Tuning a minibinder against the endonuclease VapC

The target is the bacterial tRNA(fMet)-specific endonuclease VapC: MFLLDSDIATLAMREHERVSARLAATDPELVALTLITRLEMLRGRIDAVIKAASAEELLRACLGLATSEEFIGAYRIVQISESAAEQFVQLRANKKLKKIGPGDTLQAAIALATGATLVTRNIKDYASVPGLKLENWAD

The starting design is an 84-residue minibinder: SEAEARARAWLEERLALDGYKLRFFQAENEDGTLVVLVVARRRDPDTGVLVPVLFYFRFRGDEPELIRARVSSEEARRVLERLQ

Predicted structure:
Amino acid sequence: MFLLDSDIATLAMREHERVSARLAATDPELVALTLITRLEMLRGRIDAVIKAASAEELLRACLGLATSEEFIGAYRIVQISESAAEQFVQLRANKKLKKIGPGDTLQAAIALATGATLVTRNIKDYASVPGLKLENWAD
Amino acid sequence: SEAEARARAWLEERLALDGYKLRFFQAENEDGTLVVLVVARRRDPDTGVLVPVLFYFRFRGDEPELIRARVSSEEARRVLERLQ
Repeated sequence: MFLLDSDIATLAMREHERVSARLAATDPELVALTLITRLEMLRGRIDAVIKAASAEELLRACLGLATSEEFIGAYRIVQISESAAEQFVQLRANKKLKKIGPGDTLQAAIALATGATLVTRNIKDYASVPGLKLENWAD
Repeated sequence: SEAEARARAWLEERLALDGYKLRFFQAENEDGTLVVLVVARRRDPDTGVLVPVLFYFRFRGDEPELIRARVSSEEARRVLERLQ
């Protein structure tokens, strides 16, 4: 199973050439998003709705949010299991991993708990996580 | 490409694609099989939302086989129901 992080999923939504070719070559039943990927993809859209200063800006921001939800809805969303939550706590306690933020730590925890490969452009930040399988579909 | 043209023809024989913008992404999977992902987008005329439909094709020689279609909405699901 392949879990897309928010950068890769955003590239997929924008029909990035290399990411889209890799999706074409991968069994679609093996591709999923995490709950964290969904949250991160929607956060900027929600911010744009909140910050809109005109009717035109608001309508455009709401359209962007709805369009992103339609794209995300075409994928299975992996929830946070008890096992992933325990992995997250263990990873957070590891001093050698202080460089990765809590969102990235949770992505890693979900991937470890499911045995999935995390698809990301940020290979270097994740490389220190023991047992984590990584691929970069963009570069 | 020829594979892209065959995938388009396969869809056009079975679906009315008026108003859809199609993009094609060709690759080989791990066993060397030719595959094509078709991303079909239409702007919903009532809401303006871009609604994607994803069609995954595998090729045996020059014959396309639809492996999977992915949709997120009831309107896009009705597109899939027309596939016979």

All structures and binding outcomes here are computed predictions, with no laboratory measurement behind them.

The binder lays four strands across a mostly helical site. Its Arg23 and Arg41 form salt bridges with an acidic patch, target Glu15 and Glu17, while its Ala27, Val35 and Leu37 cover target alanines 21, 24 and 25. Binder Val49 rests on a second helical stretch, around target Thr67. Each variant is made from, and compared with, the best design so far, called the working design.

The first variant changes binder serine 73 to valine. The serine sits in a loop and only grazes target Glu70. With valine installed, the design is predicted to be a far inferior binder. No reliable pose emerges, and so faint an original contact does not explain the loss.

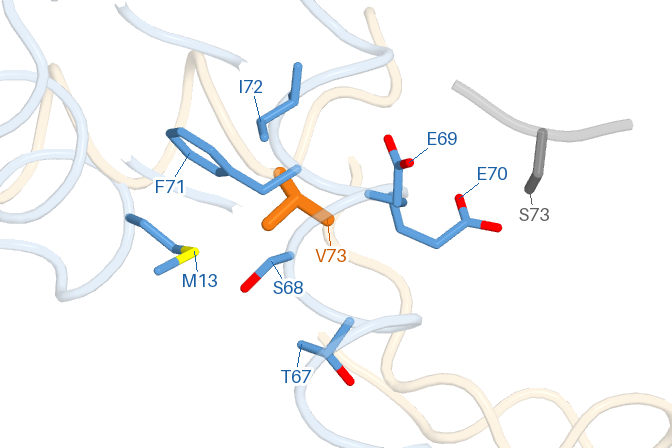
Serine 73 to valine, overlaid on the earlier pose near target Glu70 and Phe71, with the old side chain gray, the new one orange and target residues blue. Here and below, any dashes link polar atoms that lie close in one sampled model; the text goes by what most predictions agree on, which may be fewer bonds.

Next comes phenylalanine 25 to serine, in the binder's first strand, where the ring lies against target Glu15, Glu17 and Ser20. Predicted affinity turns out lower. The variant cannot be placed with confidence, but serine is probably too small to cover the same surface.

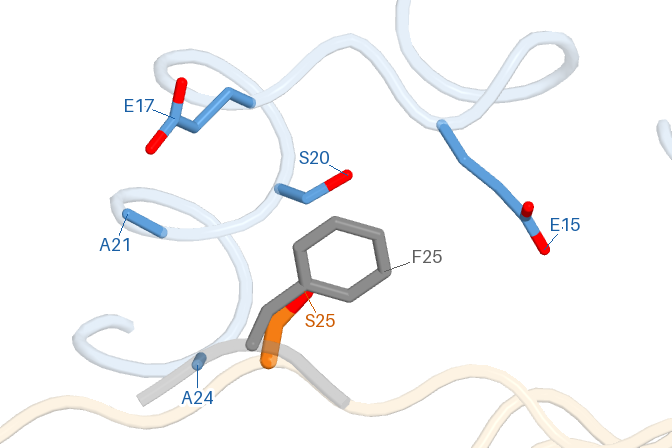
Phenylalanine 25 to serine, with target Glu15, Glu17 and Ser20.

In the third strand, tyrosine 56 to asparagine replaces a ring that touches target Ala24 and Pro28. Of the two designs, the better predicted binder is the variant, which becomes the working design. Asparagine keeps only the Pro28 contact, and binder Arg23 and Leu50 lose their hydrogen bonds to target Glu15 and Thr67, respectively. These losses do not explain the gain, though a smaller residue may fit more easily here.

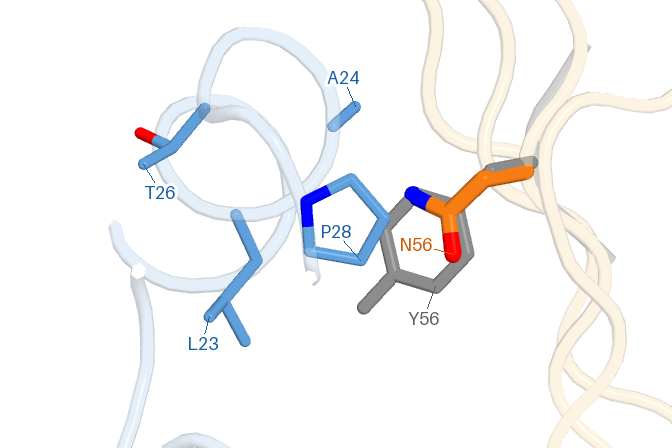
Tyrosine 56 to asparagine, with target Leu23, Ala24 and Pro28.

Proline 52 to glycine alters the same strand where it brushes target Glu70 and Phe71. With glycine in place, the design is expected to bind far more weakly, and its pose is uncertain. Proline restricts a backbone whereas glycine frees it, so the local shape may depend on this residue.

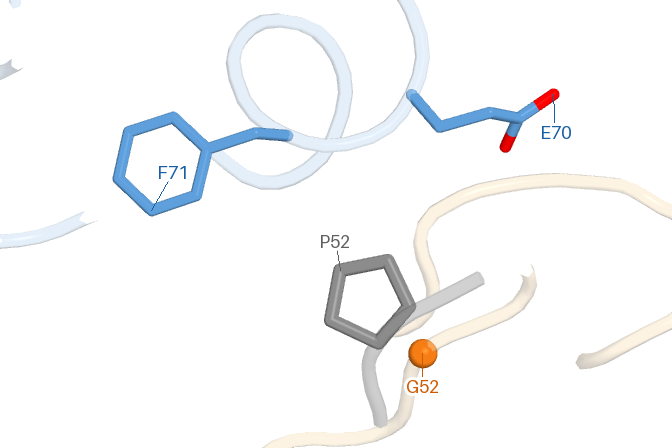
Proline 52 to glycine, overlaid on the earlier pose beside target Glu70 and Phe71.

Another variant pairs valine 36 to tryptophan with asparagine 56 to isoleucine. The valine, in the second strand, scarcely reaches target Ala24, while the asparagine rests on target Pro28. Computed affinity comes out far lower, with no dependable pose. Tryptophan may crowd its surroundings, or isoleucine may suit position 56 poorly, but the effects cannot be separated.

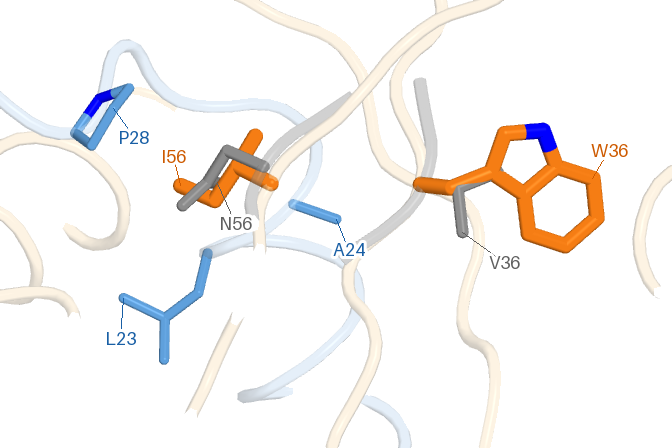
Valine 36 to tryptophan and asparagine 56 to isoleucine, overlaid on the earlier pose near target Leu23, Ala24 and Pro28.

Leucine 37 to phenylalanine changes a second-strand residue that sits against target Ala24. Between this variant and the working design, the prediction favors the working design by a wide margin. The variant's placement is unresolved. A target alanine lets the binder approach closely, which may leave no room for a rigid ring.

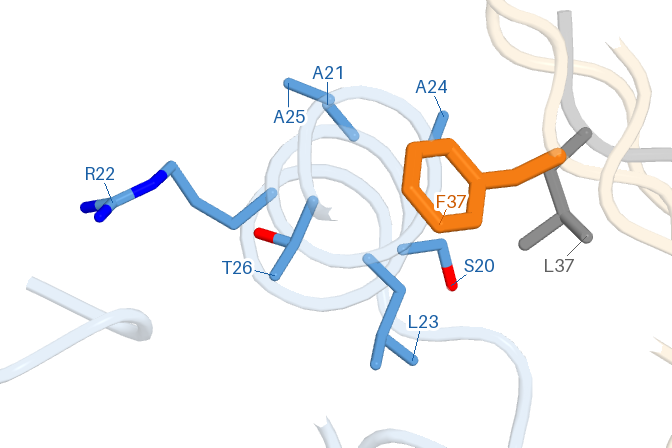
Leucine 37 to phenylalanine, overlaid on the earlier pose near target Ser20, Ala21 and Ala24.

Phenylalanine 25 to leucine now comes together with leucine 54 to tyrosine. The phenylalanine covers target Glu15, Glu17 and Ser20, and the third-strand leucine touches target Tyr75. With both installed, the binder is predicted to be far inferior, and no trustworthy pose is found. This agrees with the serine result in suggesting that position 25 needs its ring, although the new tyrosine could also be responsible.

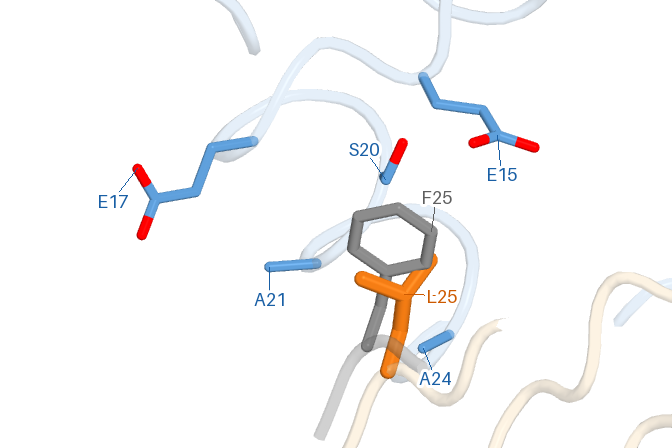
Phenylalanine 25 to leucine, with target Glu15, Glu17 and Ser20.

In the fourth strand, arginine 68 to glycine removes a side chain that lies against target Pro28 and Glu29 and forms a salt bridge with the latter. Modelled affinity turns out higher, and the replacement is carried forward. Glycine only skims Pro28, but binder Asn56 gains a hydrogen bond to the backbone of target Leu23, and binder Leu50 settles against target Thr67. Binder Ser72 loses its bond to the backbone of target Glu70. Removing the long side chain may let the strands seat better, outweighing the salt bridge.

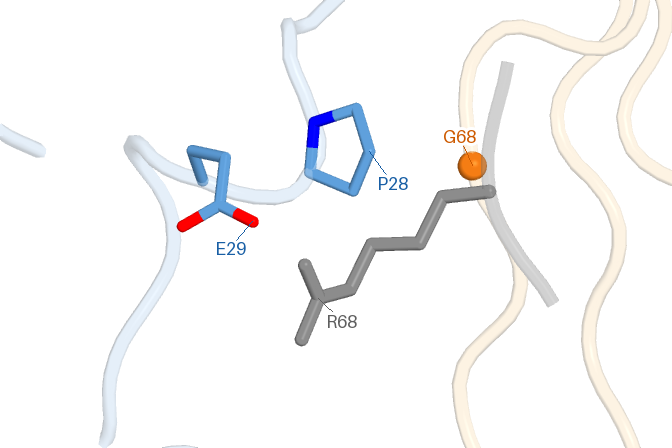
Arginine 68 to glycine, with target Pro28 and Glu29.

Serine 72 to glycine affects a loop residue that still hydrogen bonds to target Glu70 and touches target Gly73. Neither design emerges as the better predicted binder, so serine stays. Glycine makes only light contact with target Glu70, Gly73 and Ala74, but binder Ser73 gains a backbone hydrogen bond to Glu70, which may compensate.

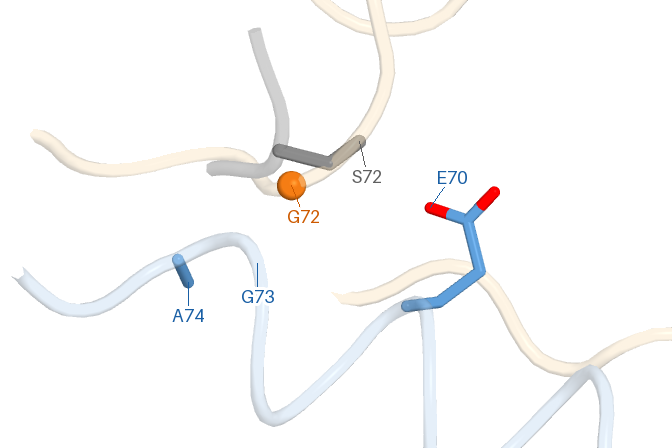
Serine 72 to glycine, with target Glu70, Gly73 and Ala74.

Leucine 50 to proline changes a third-strand residue that meets target Thr67 through packing and a backbone hydrogen bond. With proline installed, the binder is predicted to be about equivalent, and leucine is retained. Proline keeps the packing without the bond, and binder Arg41 stops resting against target Glu15. The hydrogen bond seems to contribute little overall.

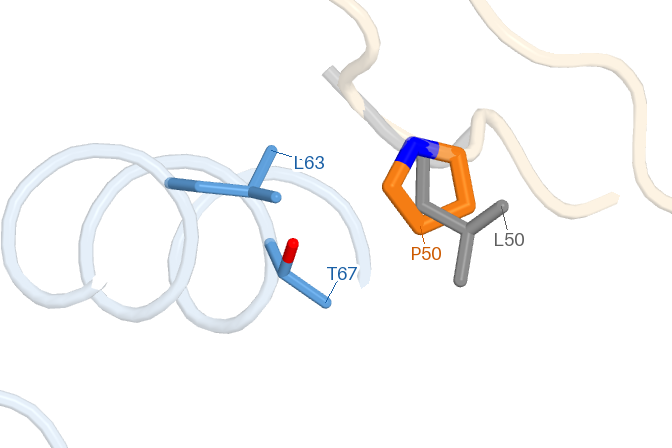
Leucine 50 to proline, with target Leu63 and Thr67.

Arginine 41 to lysine is combined with valine 71 to threonine. The second-strand arginine lies against target Glu15 and forms a salt bridge with it, while the loop valine grazes target Gly73 and Ala74. Predicted affinity comes out higher, and both replacements enter the working design. Lysine keeps the salt bridge and hydrogen bonds to the backbone of target Met13, as arginine does in the starting design. Threonine's contacts remain faint, but neighboring Ser72 now packs against target Glu70. Either replacement, or both, could account for the gain.

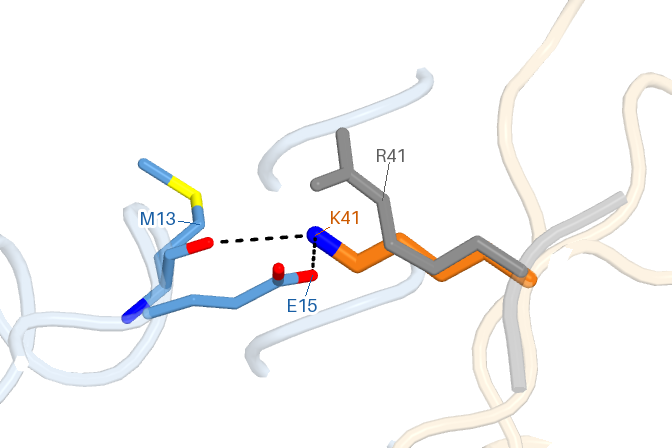
Arginine 41 to lysine, with target Met13 and Glu15.

Serine 72 to glycine returns in this new background, where the serine hydrogen bonds to target Glu70 and lies against both it and Gly73. Of the two designs, neither is expected to bind appreciably better, and the working design stands. Glycine again makes only glancing contacts, and binder Val51 loses its packing against Glu70. The serine side chain appears dispensable.

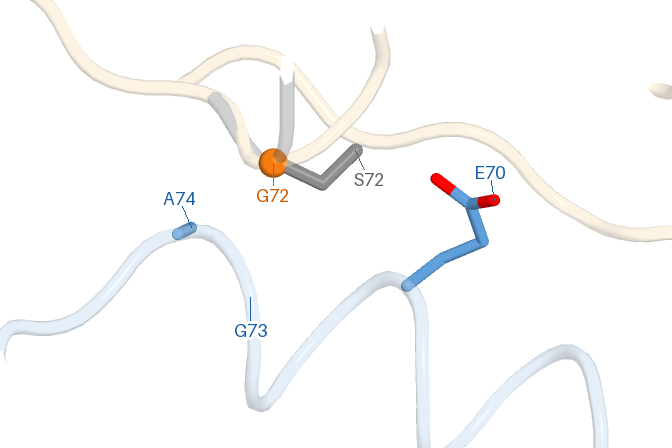
Serine 72 to glycine, beside target Glu70, Gly73 and Ala74.

Asparagine 29 to alanine shortens a first-strand residue that now just reaches target Ala25. With alanine in place, the design is modelled as a comparable binder, and the replacement is not kept. The contact stays marginal, so there is probably little to gain or lose.

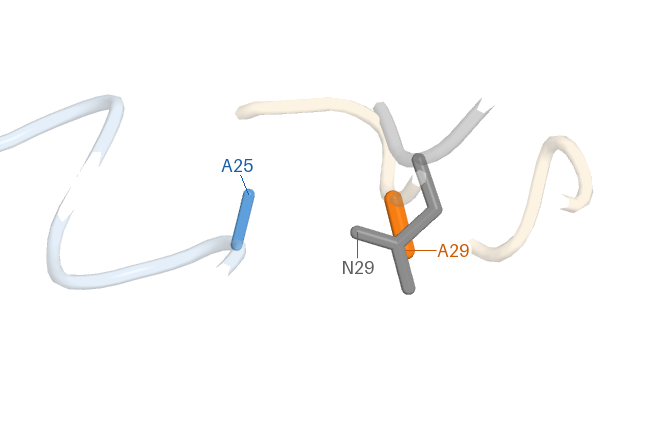
Asparagine 29 to alanine, with target Ala25.

Aspartate 18 to glutamate lengthens a loop residue that has no lasting contact with the target. Computed affinity is essentially unchanged, and aspartate stays. Glutamate carries the same charge and also fails to engage the target, which likely explains the tie.

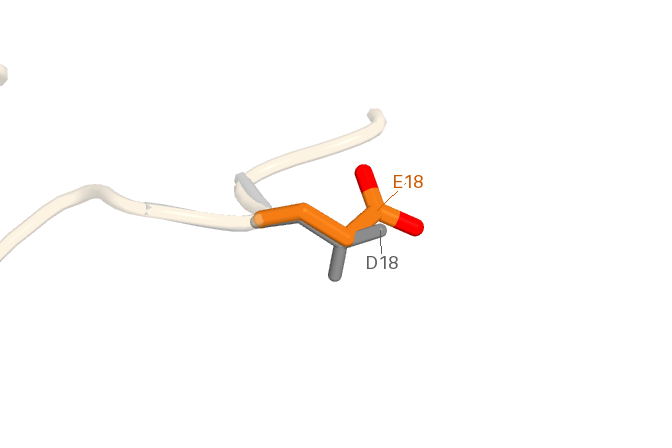
Aspartate 18 to glutamate, with no target residue near enough to draw.

Leucine 50 to proline is tried again, now alongside binder Lys41 and Thr71, with the leucine still packed and hydrogen bonded to target Thr67. The prediction favors neither design, so leucine remains. Proline keeps only the packing. Binder Val39 and Val49 lose contacts with target Glu15 and Thr67, respectively, and Lys41 loses its bond to target Met13. The interface apparently tolerates these shifts, which cautions against crediting that bond for the earlier gain.

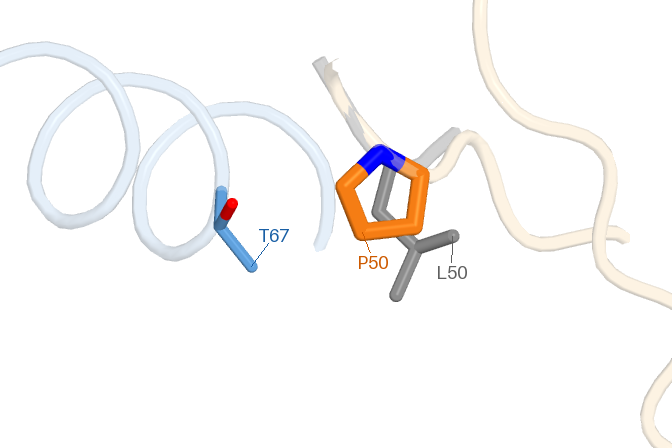
Leucine 50 to proline, with target Thr67.

Arginine 23 to tyrosine is paired with proline 52 to methionine. The first-strand arginine forms salt bridges with target Glu15 and Glu17, and the proline now rests on target Glu70. With both installed, the binder is predicted to be far inferior. Tyrosine hardly reaches Glu15, methionine lies against target Phe71 instead of Glu70, and binder Val49 and Val51 lose packing along that helix. Lost charge pairing and an altered backbone are both plausible causes.

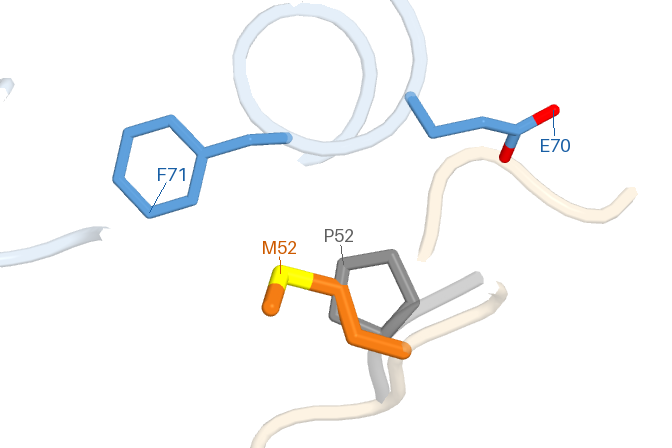
Proline 52 to methionine, with target Glu70 and Phe71.

The best design overall carries tyrosine 56 to asparagine, arginine 68 to glycine, arginine 41 to lysine and valine 71 to threonine. It is predicted to bind far better than the starting design, with a confidently modelled interface.

Its sequence is: SEAEARARAWLEERLALDGYKLRFFQAENEDGTLVVLVVAKRRDPDTGVLVPVLFNFRFRGDEPELIGARTSSEEARRVLERLQ

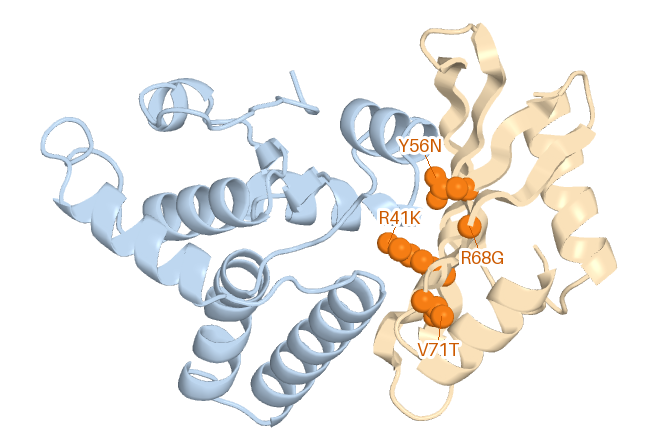
The whole final complex, with the target pale blue, the binder pale orange and the side chains that differ from the start as orange spheres.

Against VapC, the predictions favor positive side chains at binder positions 23 and 41, facing the acidic patch of target Glu15 and Glu17, with phenylalanine beside them at 25. Aliphatic residues at binder positions 27, 35 and 37 cover the target's alanine-rich helix, while positions 49 to 52, ending in proline, meet the helix bearing Thr67 and Glu70. Near target Pro28, smaller residues are preferred: asparagine at 56 and glycine at 68, even at the cost of a salt bridge. Binder positions 18, 29, 50 and 72 tolerate the replacements tried.

The predictions argue against serine at binder position 25, phenylalanine at 37, glycine at 52 and valine at 73. They also disfavor three combinations whose members are untested alone: Trp36 with Ile56, Leu25 with Tyr54, and Tyr23 with Met52.